# Designing a minibinder for a bacterial anti-sigma factor antagonist

The target is a bacterial anti-sigma factor antagonist.

Target sequence: MNLHYSDLGNNIRLIKLEGTLDIMGVNEVETQFAGYCSGEKPLVLVDLSSVDFMASIGIRLLTTNAKSIATRGGRMALLNPSPDVKDVLEMTGIPSIIPMYENLESAQAVLMA

Starting binder: SPRETYAALFAALPDAMRADFPSEDPEAAARVDRLFDIIEEYGRENGLEGEDLQKIARERRRQ

This is the structural model for those sequences.
Amino acid sequence: MNLHYSDLGNNIRLIKLEGTLDIMGVNEVETQFAGYCSGEKPLVLVDLSSVDFMASIGIRLLTTNAKSIATRGGRMALLNPSPDVKDVLEMTGIPSIIPMYENLESAQAVLMA
Amino acid sequence: SPRETYAALFAALPDAMRADFPSEDPEAAARVDRLFDIIEEYGRENGLEGEDLQKIARERRRQ
């Protein structure tokens, strides 16, 4: 599991996750992920296009940090989950609390609004 | 069956997360944490993990 960070401008943080979000994968990135989700009013876009596998602990990583972001006045959005990962996210109710987008332009527009 | 029970535990998550998000109510937060703990313990005890979660989600998409 790898985490890549980019500054997209307009205070938007792009976090790209690559690999498997299981117990080991989450343990490898969770501290770094939380660090990028910190601060006042963070705007965080999580690119899931290279995530091939998501366990319940991966869902927990997203929801824990999305709530933390929201309580500090920020927003999280998800980008490009694969079909299998999208099915998992939809089954567990994630779209009702963290918006999902299929392209970067749409995600940035919502985060900037 | 253990597989059906595992899937049913996830069915409780949307309402619990919606009640917690973005809430400052500690009882709502604890309820979400407890559900995740139960799901993870049940999966561990029955040999059901992320691959099984993905299979269940895929099967539900086809139904």

All structures and outcomes here are computed, and no binding has been measured.

## Met17 to Leu

What happens when Met17, in the binder's first helix, becomes Leu? Predicted affinity rises, and this design becomes the parent sequence. Met touches the target's Thr63, Gly93, Ile94 and Ile97, while Leu keeps only Thr63 and Ile97, and binder Leu13 gains target Thr92. Perhaps the less flexible Leu settles more readily on this largely nonpolar patch.

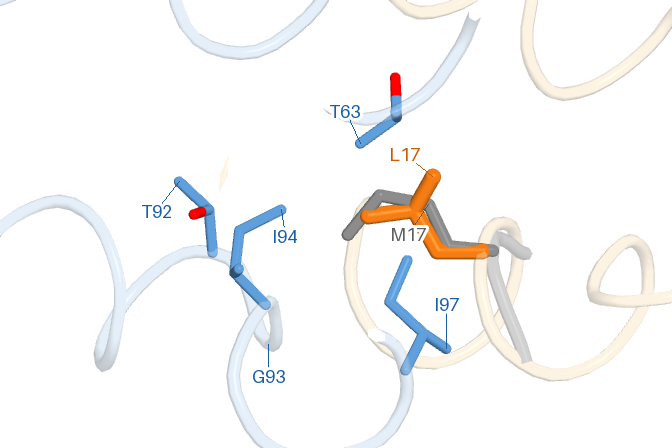
Met17 to Leu near Thr63 and Ile97, with the old side chain gray, the new one orange and target residues blue. Each close-up shows one of several predicted models, with close polar atoms joined by dashes; a bond that most other predictions lack is treated as absent in the text.

## Leu17 to Ile

Can Ile stand in for Leu17? The model makes binding less likely, so Leu stays. Ile reaches target Ile97 but not Thr63, and binder Ser23 loses its backbone hydrogen bond to target Lys67. Branching close to the backbone may suit this helical site poorly.

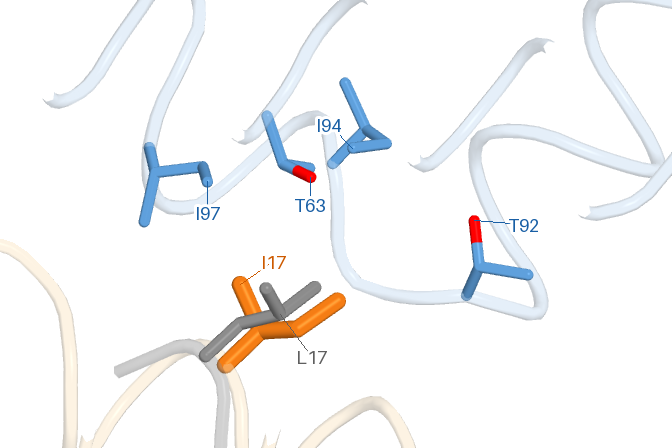
Leu17 to Ile beside target Thr63 and Ile97.

## Pro22 to Glu, Phe36 to Leu, Gly50 to Glu and Gln54 to Ile

How do substitutions across all three helices fare? Predicted affinity is lower, and none is kept. Glu50 adds hydrogen bonds to target Ser56, but Leu36 loses target Ile59, Ile54 trades target Val88 for Asp84, and Glu22 has no steady partner. The lost packing may outweigh the new bonds.

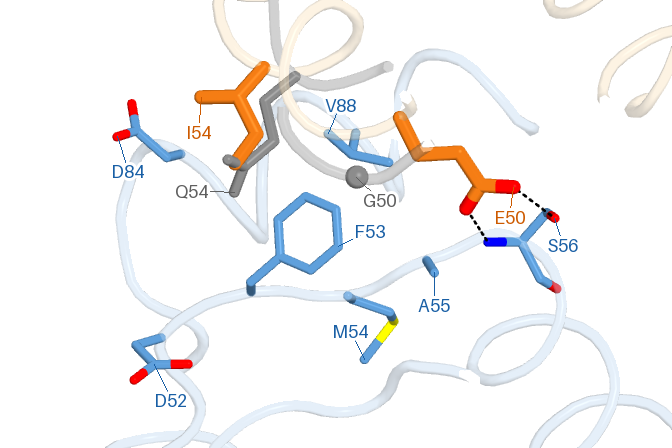
Gln54 to Ile and Gly50 to Glu near target Phe53, Ser56, Asp84 and Val88.

## Phe10 to Ser

What if the first helix carries Ser in place of Phe10? This design is less likely to bind, by the model, and is dropped. Phe rests against the target's Ser56, Met91 and Thr92, whereas Ser only grazes Met91. The small polar group probably leaves nonpolar surface uncovered.

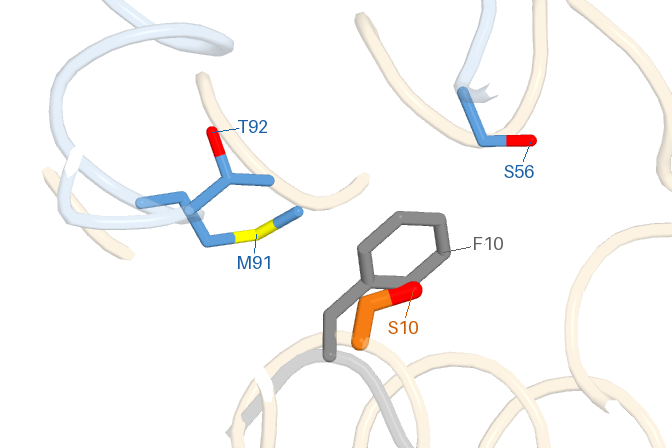
Phe10 to Ser beside target Ser56, Met91 and Thr92.

## Leu13 to Asn, Ser23 to Gly, Phe36 to Leu and Ile39 to Glu

What comes of changing the first two helices and their connecting loop? Predicted affinity falls sharply, and the parent sequence stands. In the parent, Leu13 meets target Thr92, Ser23 bonds to Lys67, Phe36 covers Ile59 and Arg60, and Ile39 brushes Ser56. The variant cannot be placed reliably on the target, so its contacts offer no explanation.

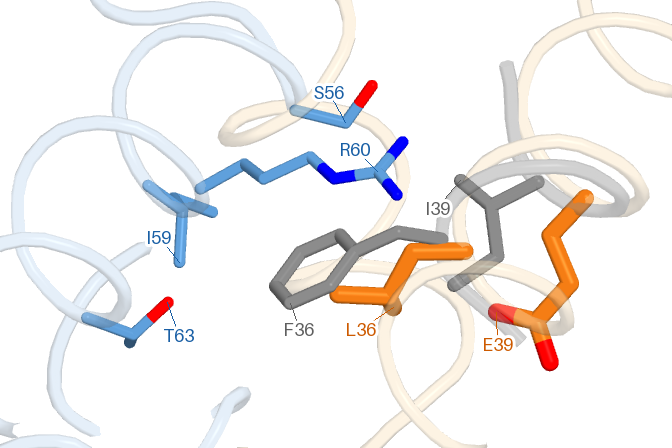
Phe36 to Leu and Ile39 to Glu, laid onto the parent's pose near target Ser56, Ile59 and Arg60.

## Leu13 to Ser

How does Ser compare with Leu13 in the first helix? Its predicted affinity is lower, so Leu remains. Ser still touches target Thr92 and adds a hydrogen bond to its backbone, while binder Asp33 loses a backbone bond to target Arg60. A polar bond, which must compete with water, may not replace Leu's hydrophobic bulk.

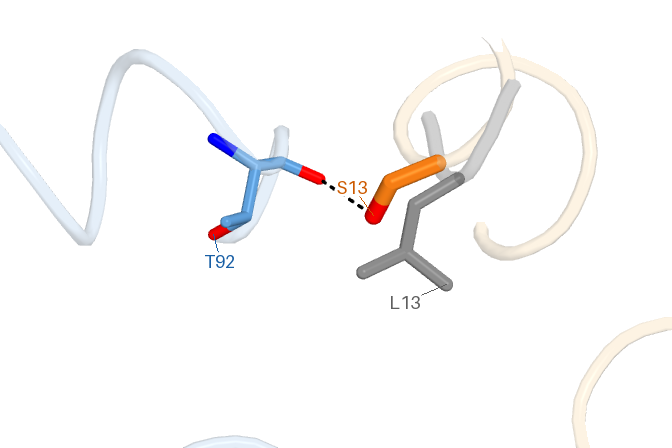
Leu13 to Ser beside target Thr92.

## Pro22 to Phe, Phe36 to Tyr and Asp37 to Glu

What do larger side chains in the first two helices do? Binding becomes less likely in the model, and they are discarded. Tyr36 keeps Phe's packing and hydrogen-bonds to target Thr63, while Phe22 only skims target Ser96 and Ile97. Glu37 loses Asp's salt bridge to target Arg60, a plausible cost despite the unchanged charge.

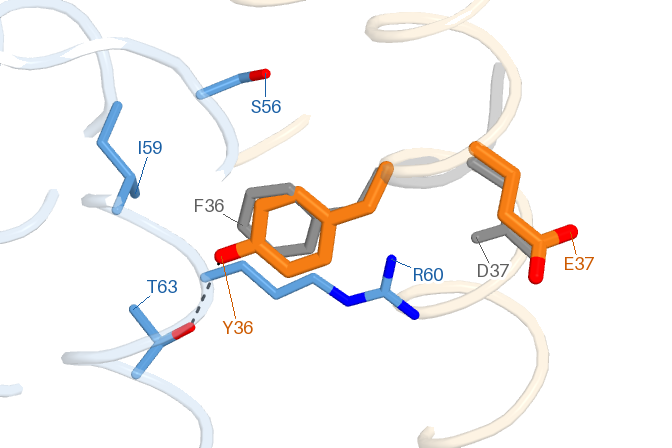
Phe36 to Tyr and Asp37 to Glu near target Ile59, Arg60 and Thr63.

## Phe10 to Lys

Can the long chain of Lys replace the Phe10 ring? Predicted affinity drops, and Phe is retained. Lys holds none of the ring's contacts, and binder Ala57 loses target Val88 and Met91. Together with the Ser result, this suggests that the site prefers a large nonpolar group.

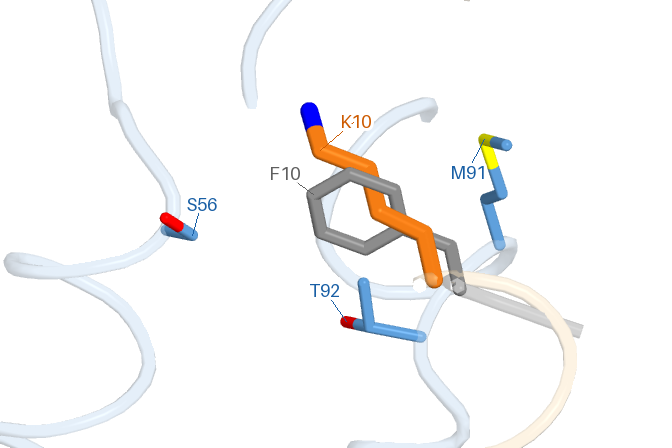
Phe10 to Lys beside target Ser56, Met91 and Thr92.

## Phe10 to Lys, Asp37 to Glu, Glu49 to Gln and Arg58 to Tyr

How does Lys10 fare with substitutions farther along the binder? The design is much less likely to bind, by the model, and is set aside. No dependable binding position emerges. Loop residue Glu49 has no steady partner in the parent, but Phe10 supplies packing, and Asp37 and Arg58 form salt bridges with target Arg60 and Asp84. Disturbing these together may explain the result.

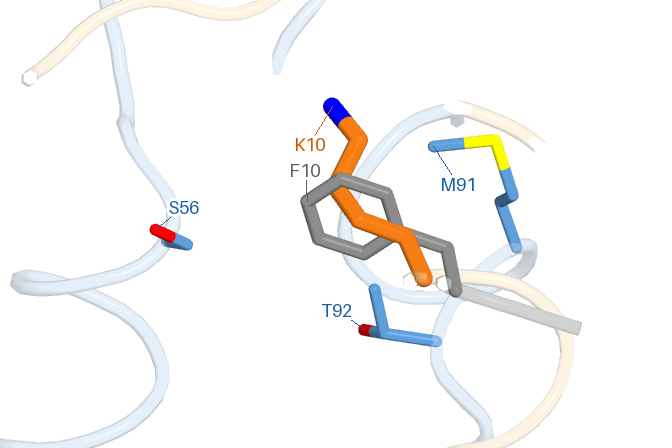
Phe10 to Lys near target Ser56, Met91 and Thr92.

## Asp20 to Ala and Arg61 to Lys

What follows from altering charged residues in the first and third helices? Predicted affinity is about the same, and the parent sequence stays. Ala20 exchanges Asp's salt bridge with target Lys67 for a backbone hydrogen bond. Lys61 loses Arg's packing on target Asp87 but preserves the salt bridge. The bridge to Lys67 therefore seems dispensable.

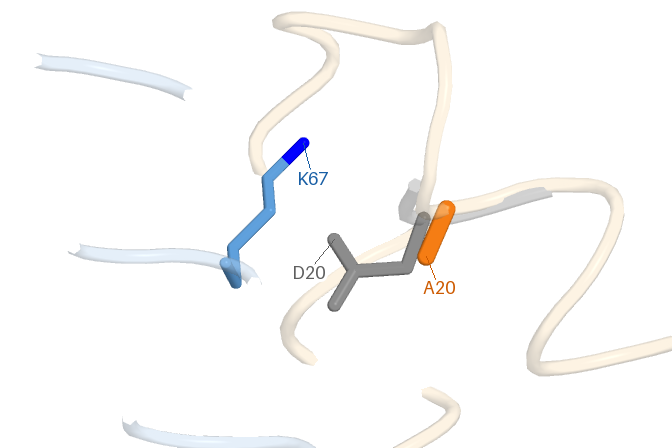
Asp20 to Ala beside target Lys67.

## Pro22 to Arg and Asp33 to Ser

What about Arg22 in the first helix with Ser33 in the second? The model finds binding more likely, making this the parent sequence. Ser33 replaces Asp's salt bridge to target Arg60 with a hydrogen bond and keeps the backbone bond. Arg22 has no steady contact, where Pro grazed target Ala70, but binder Arg18 and Phe21 gain target Ser96 and Ala70. Either substitution could be responsible.

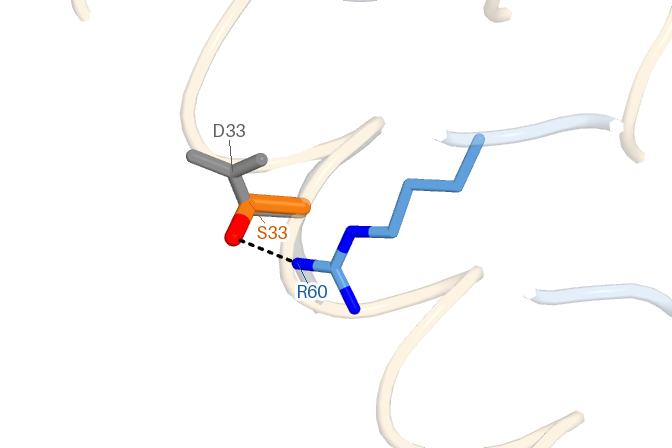
Asp33 to Ser beside target Arg60.

## Pro14 to Ala, Ala19 to Glu and Leu53 to Met

How do two first-helix substitutions combine with Met53 in the third? Predicted affinity is higher, and all three are carried forward. Met53 keeps Leu's contacts with target Ala55 and Val88 and adds Ser56 and Met91. Ala14 retains target Thr92 but loses Gly93, and position 19 stays clear of the target. Met's reach may help, as may removing a proline from a helix, although binder Phe10 and Leu13 lose some packing.

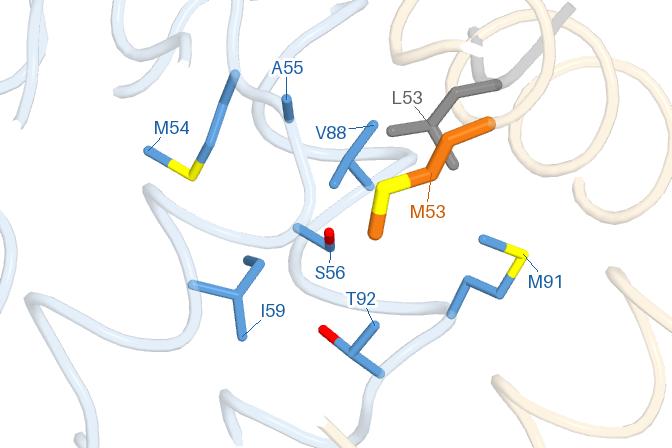
Leu53 to Met among target Ala55, Ser56, Val88 and Met91.

## Ala11 to Asp, Glu24 to Asp, Leu35 to Thr and Lys55 to Ser

What effect do these substitutions, in each helix and the first loop, have together? The design is more likely to bind, by the model, and becomes the parent sequence. None of the old residues has a steady target contact, and among the new ones only Asp24 brushes target Lys67. Binder Leu13 regains target Thr92, and binder Gln54 trades Val88 packing for a hydrogen bond to the Asp84 backbone. The benefit may be indirect.

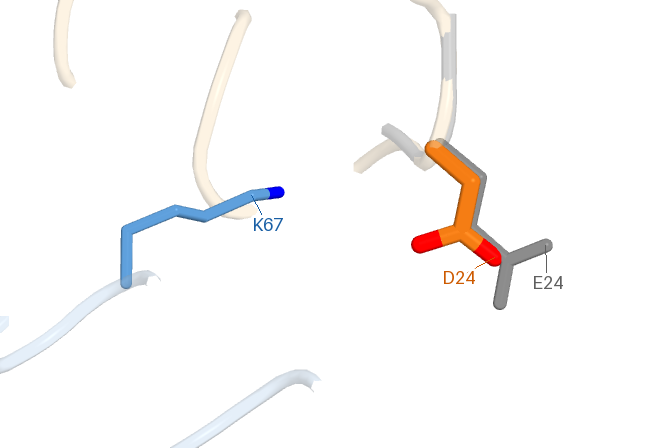
Glu24 to Asp beside target Lys67.

## Asp25 to Ser and Arg44 to Glu

Does changing charges in the first loop and second helix matter? Predicted affinity is essentially unchanged, and neither substitution is adopted. Neither position holds the target before or after. Target Lys67 gains a salt bridge with binder Asp24 and loses its bond to Ser23, perhaps an even exchange.

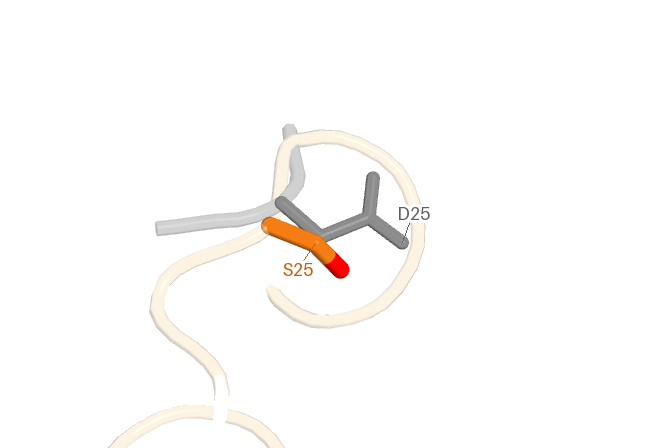
Asp25 to Ser, with no target residue close enough to draw.

## Leu17 to Ile, Gly50 to Ser and Arg61 to Leu

How does Ile17 behave alongside two third-helix substitutions? Predicted affinity is far lower, leaving the parent sequence in place. This time Ile17 keeps both target Thr63 and Ile97, so contacts alone do not explain the preference for Leu. Ser50 touches target Ala55, which Gly only grazes. Leu61 still meets target Asp87 but cannot form Arg's salt bridge, which may contribute.

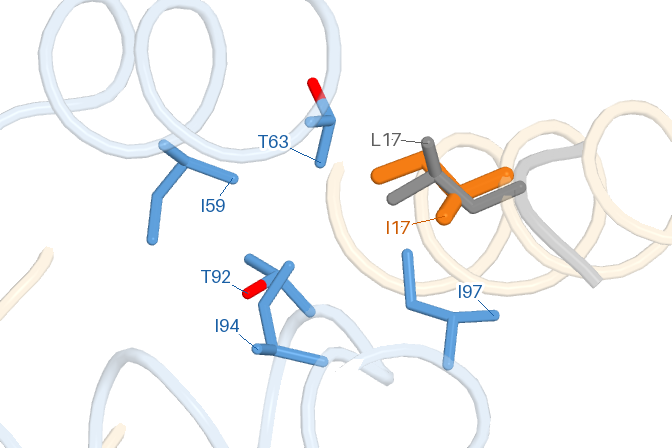
Leu17 to Ile near target Thr63 and Ile97.

## Phe36 to Met and Arg60 to Gln

What happens with Met36 in the binder's second helix and Gln60 in its third? The model makes binding much less likely, and neither is kept. Met36 meets target Ile59 and Arg60 as Phe does, and Gln60 meets target Met91 as the binder's Arg does. Binder Gln54 loses its bond to target Asp84 and gains Phe53. These modest shifts do not explain so large a drop.

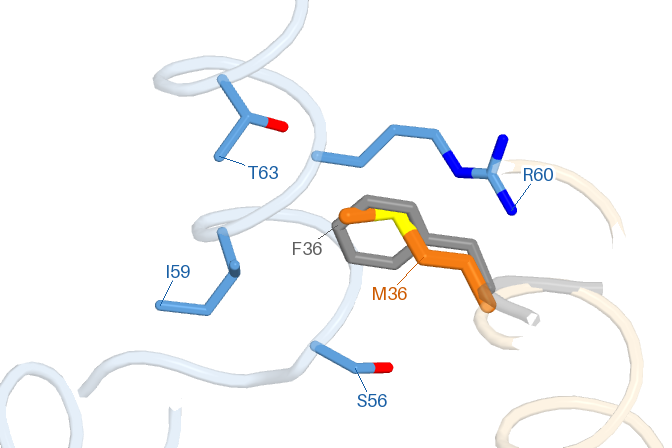
Phe36 to Met near target Ile59 and Arg60.

## What the predictions favor

The best design is the one that introduces Asp11, Asp24, Thr35 and Ser55, and its predicted affinity is far higher than the starting binder's. It also carries Ala14, Leu17, Glu19, Arg22, Ser33 and Met53.

Final binder: SPRETYAALFDALADALREDFRSDDPEAAARVSRTFDIIEEYGRENGLEGEDMQSIARERRRQ

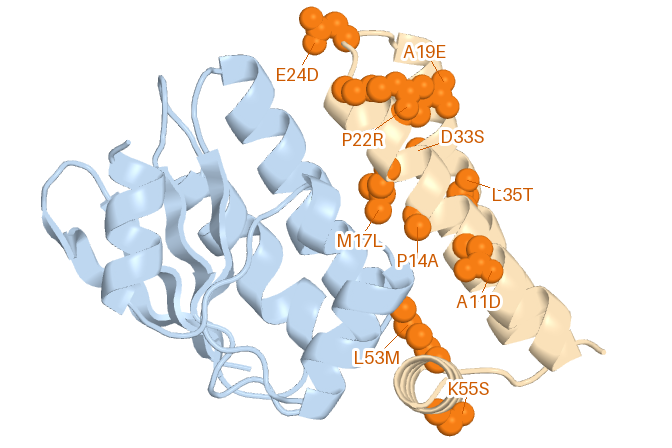
The final complex, with the target pale blue, the binder pale orange and side chains that differ from the start as orange spheres.

The predictions favor nonpolar cover for the target's Val88, Met91 and Thr92, supplied by binder Phe10, Leu13, Met53 and Ala57. Binder Leu17 and Phe21 likewise cover target Ile97, and Phe36 covers target Ile59. Single substitutions support the choices at 10, 13 and 17, while Met53 and Phe36 are tested only in combinations.

Around this packing, the favored design pairs opposite charges: binder Asp37 and Glu40 with target Arg60, binder Arg58 with target Asp84, and binder Arg61 with target Asp87. Neutral side chains appear acceptable at binder positions 20 and 33.

The predictions argue against Ser or Lys at binder position 10, Ser at 13 and Ile at 17. More tentatively, they discourage replacing the binder's Phe36 or Arg60, lengthening Asp37, or removing the positive charge at 58 or 61.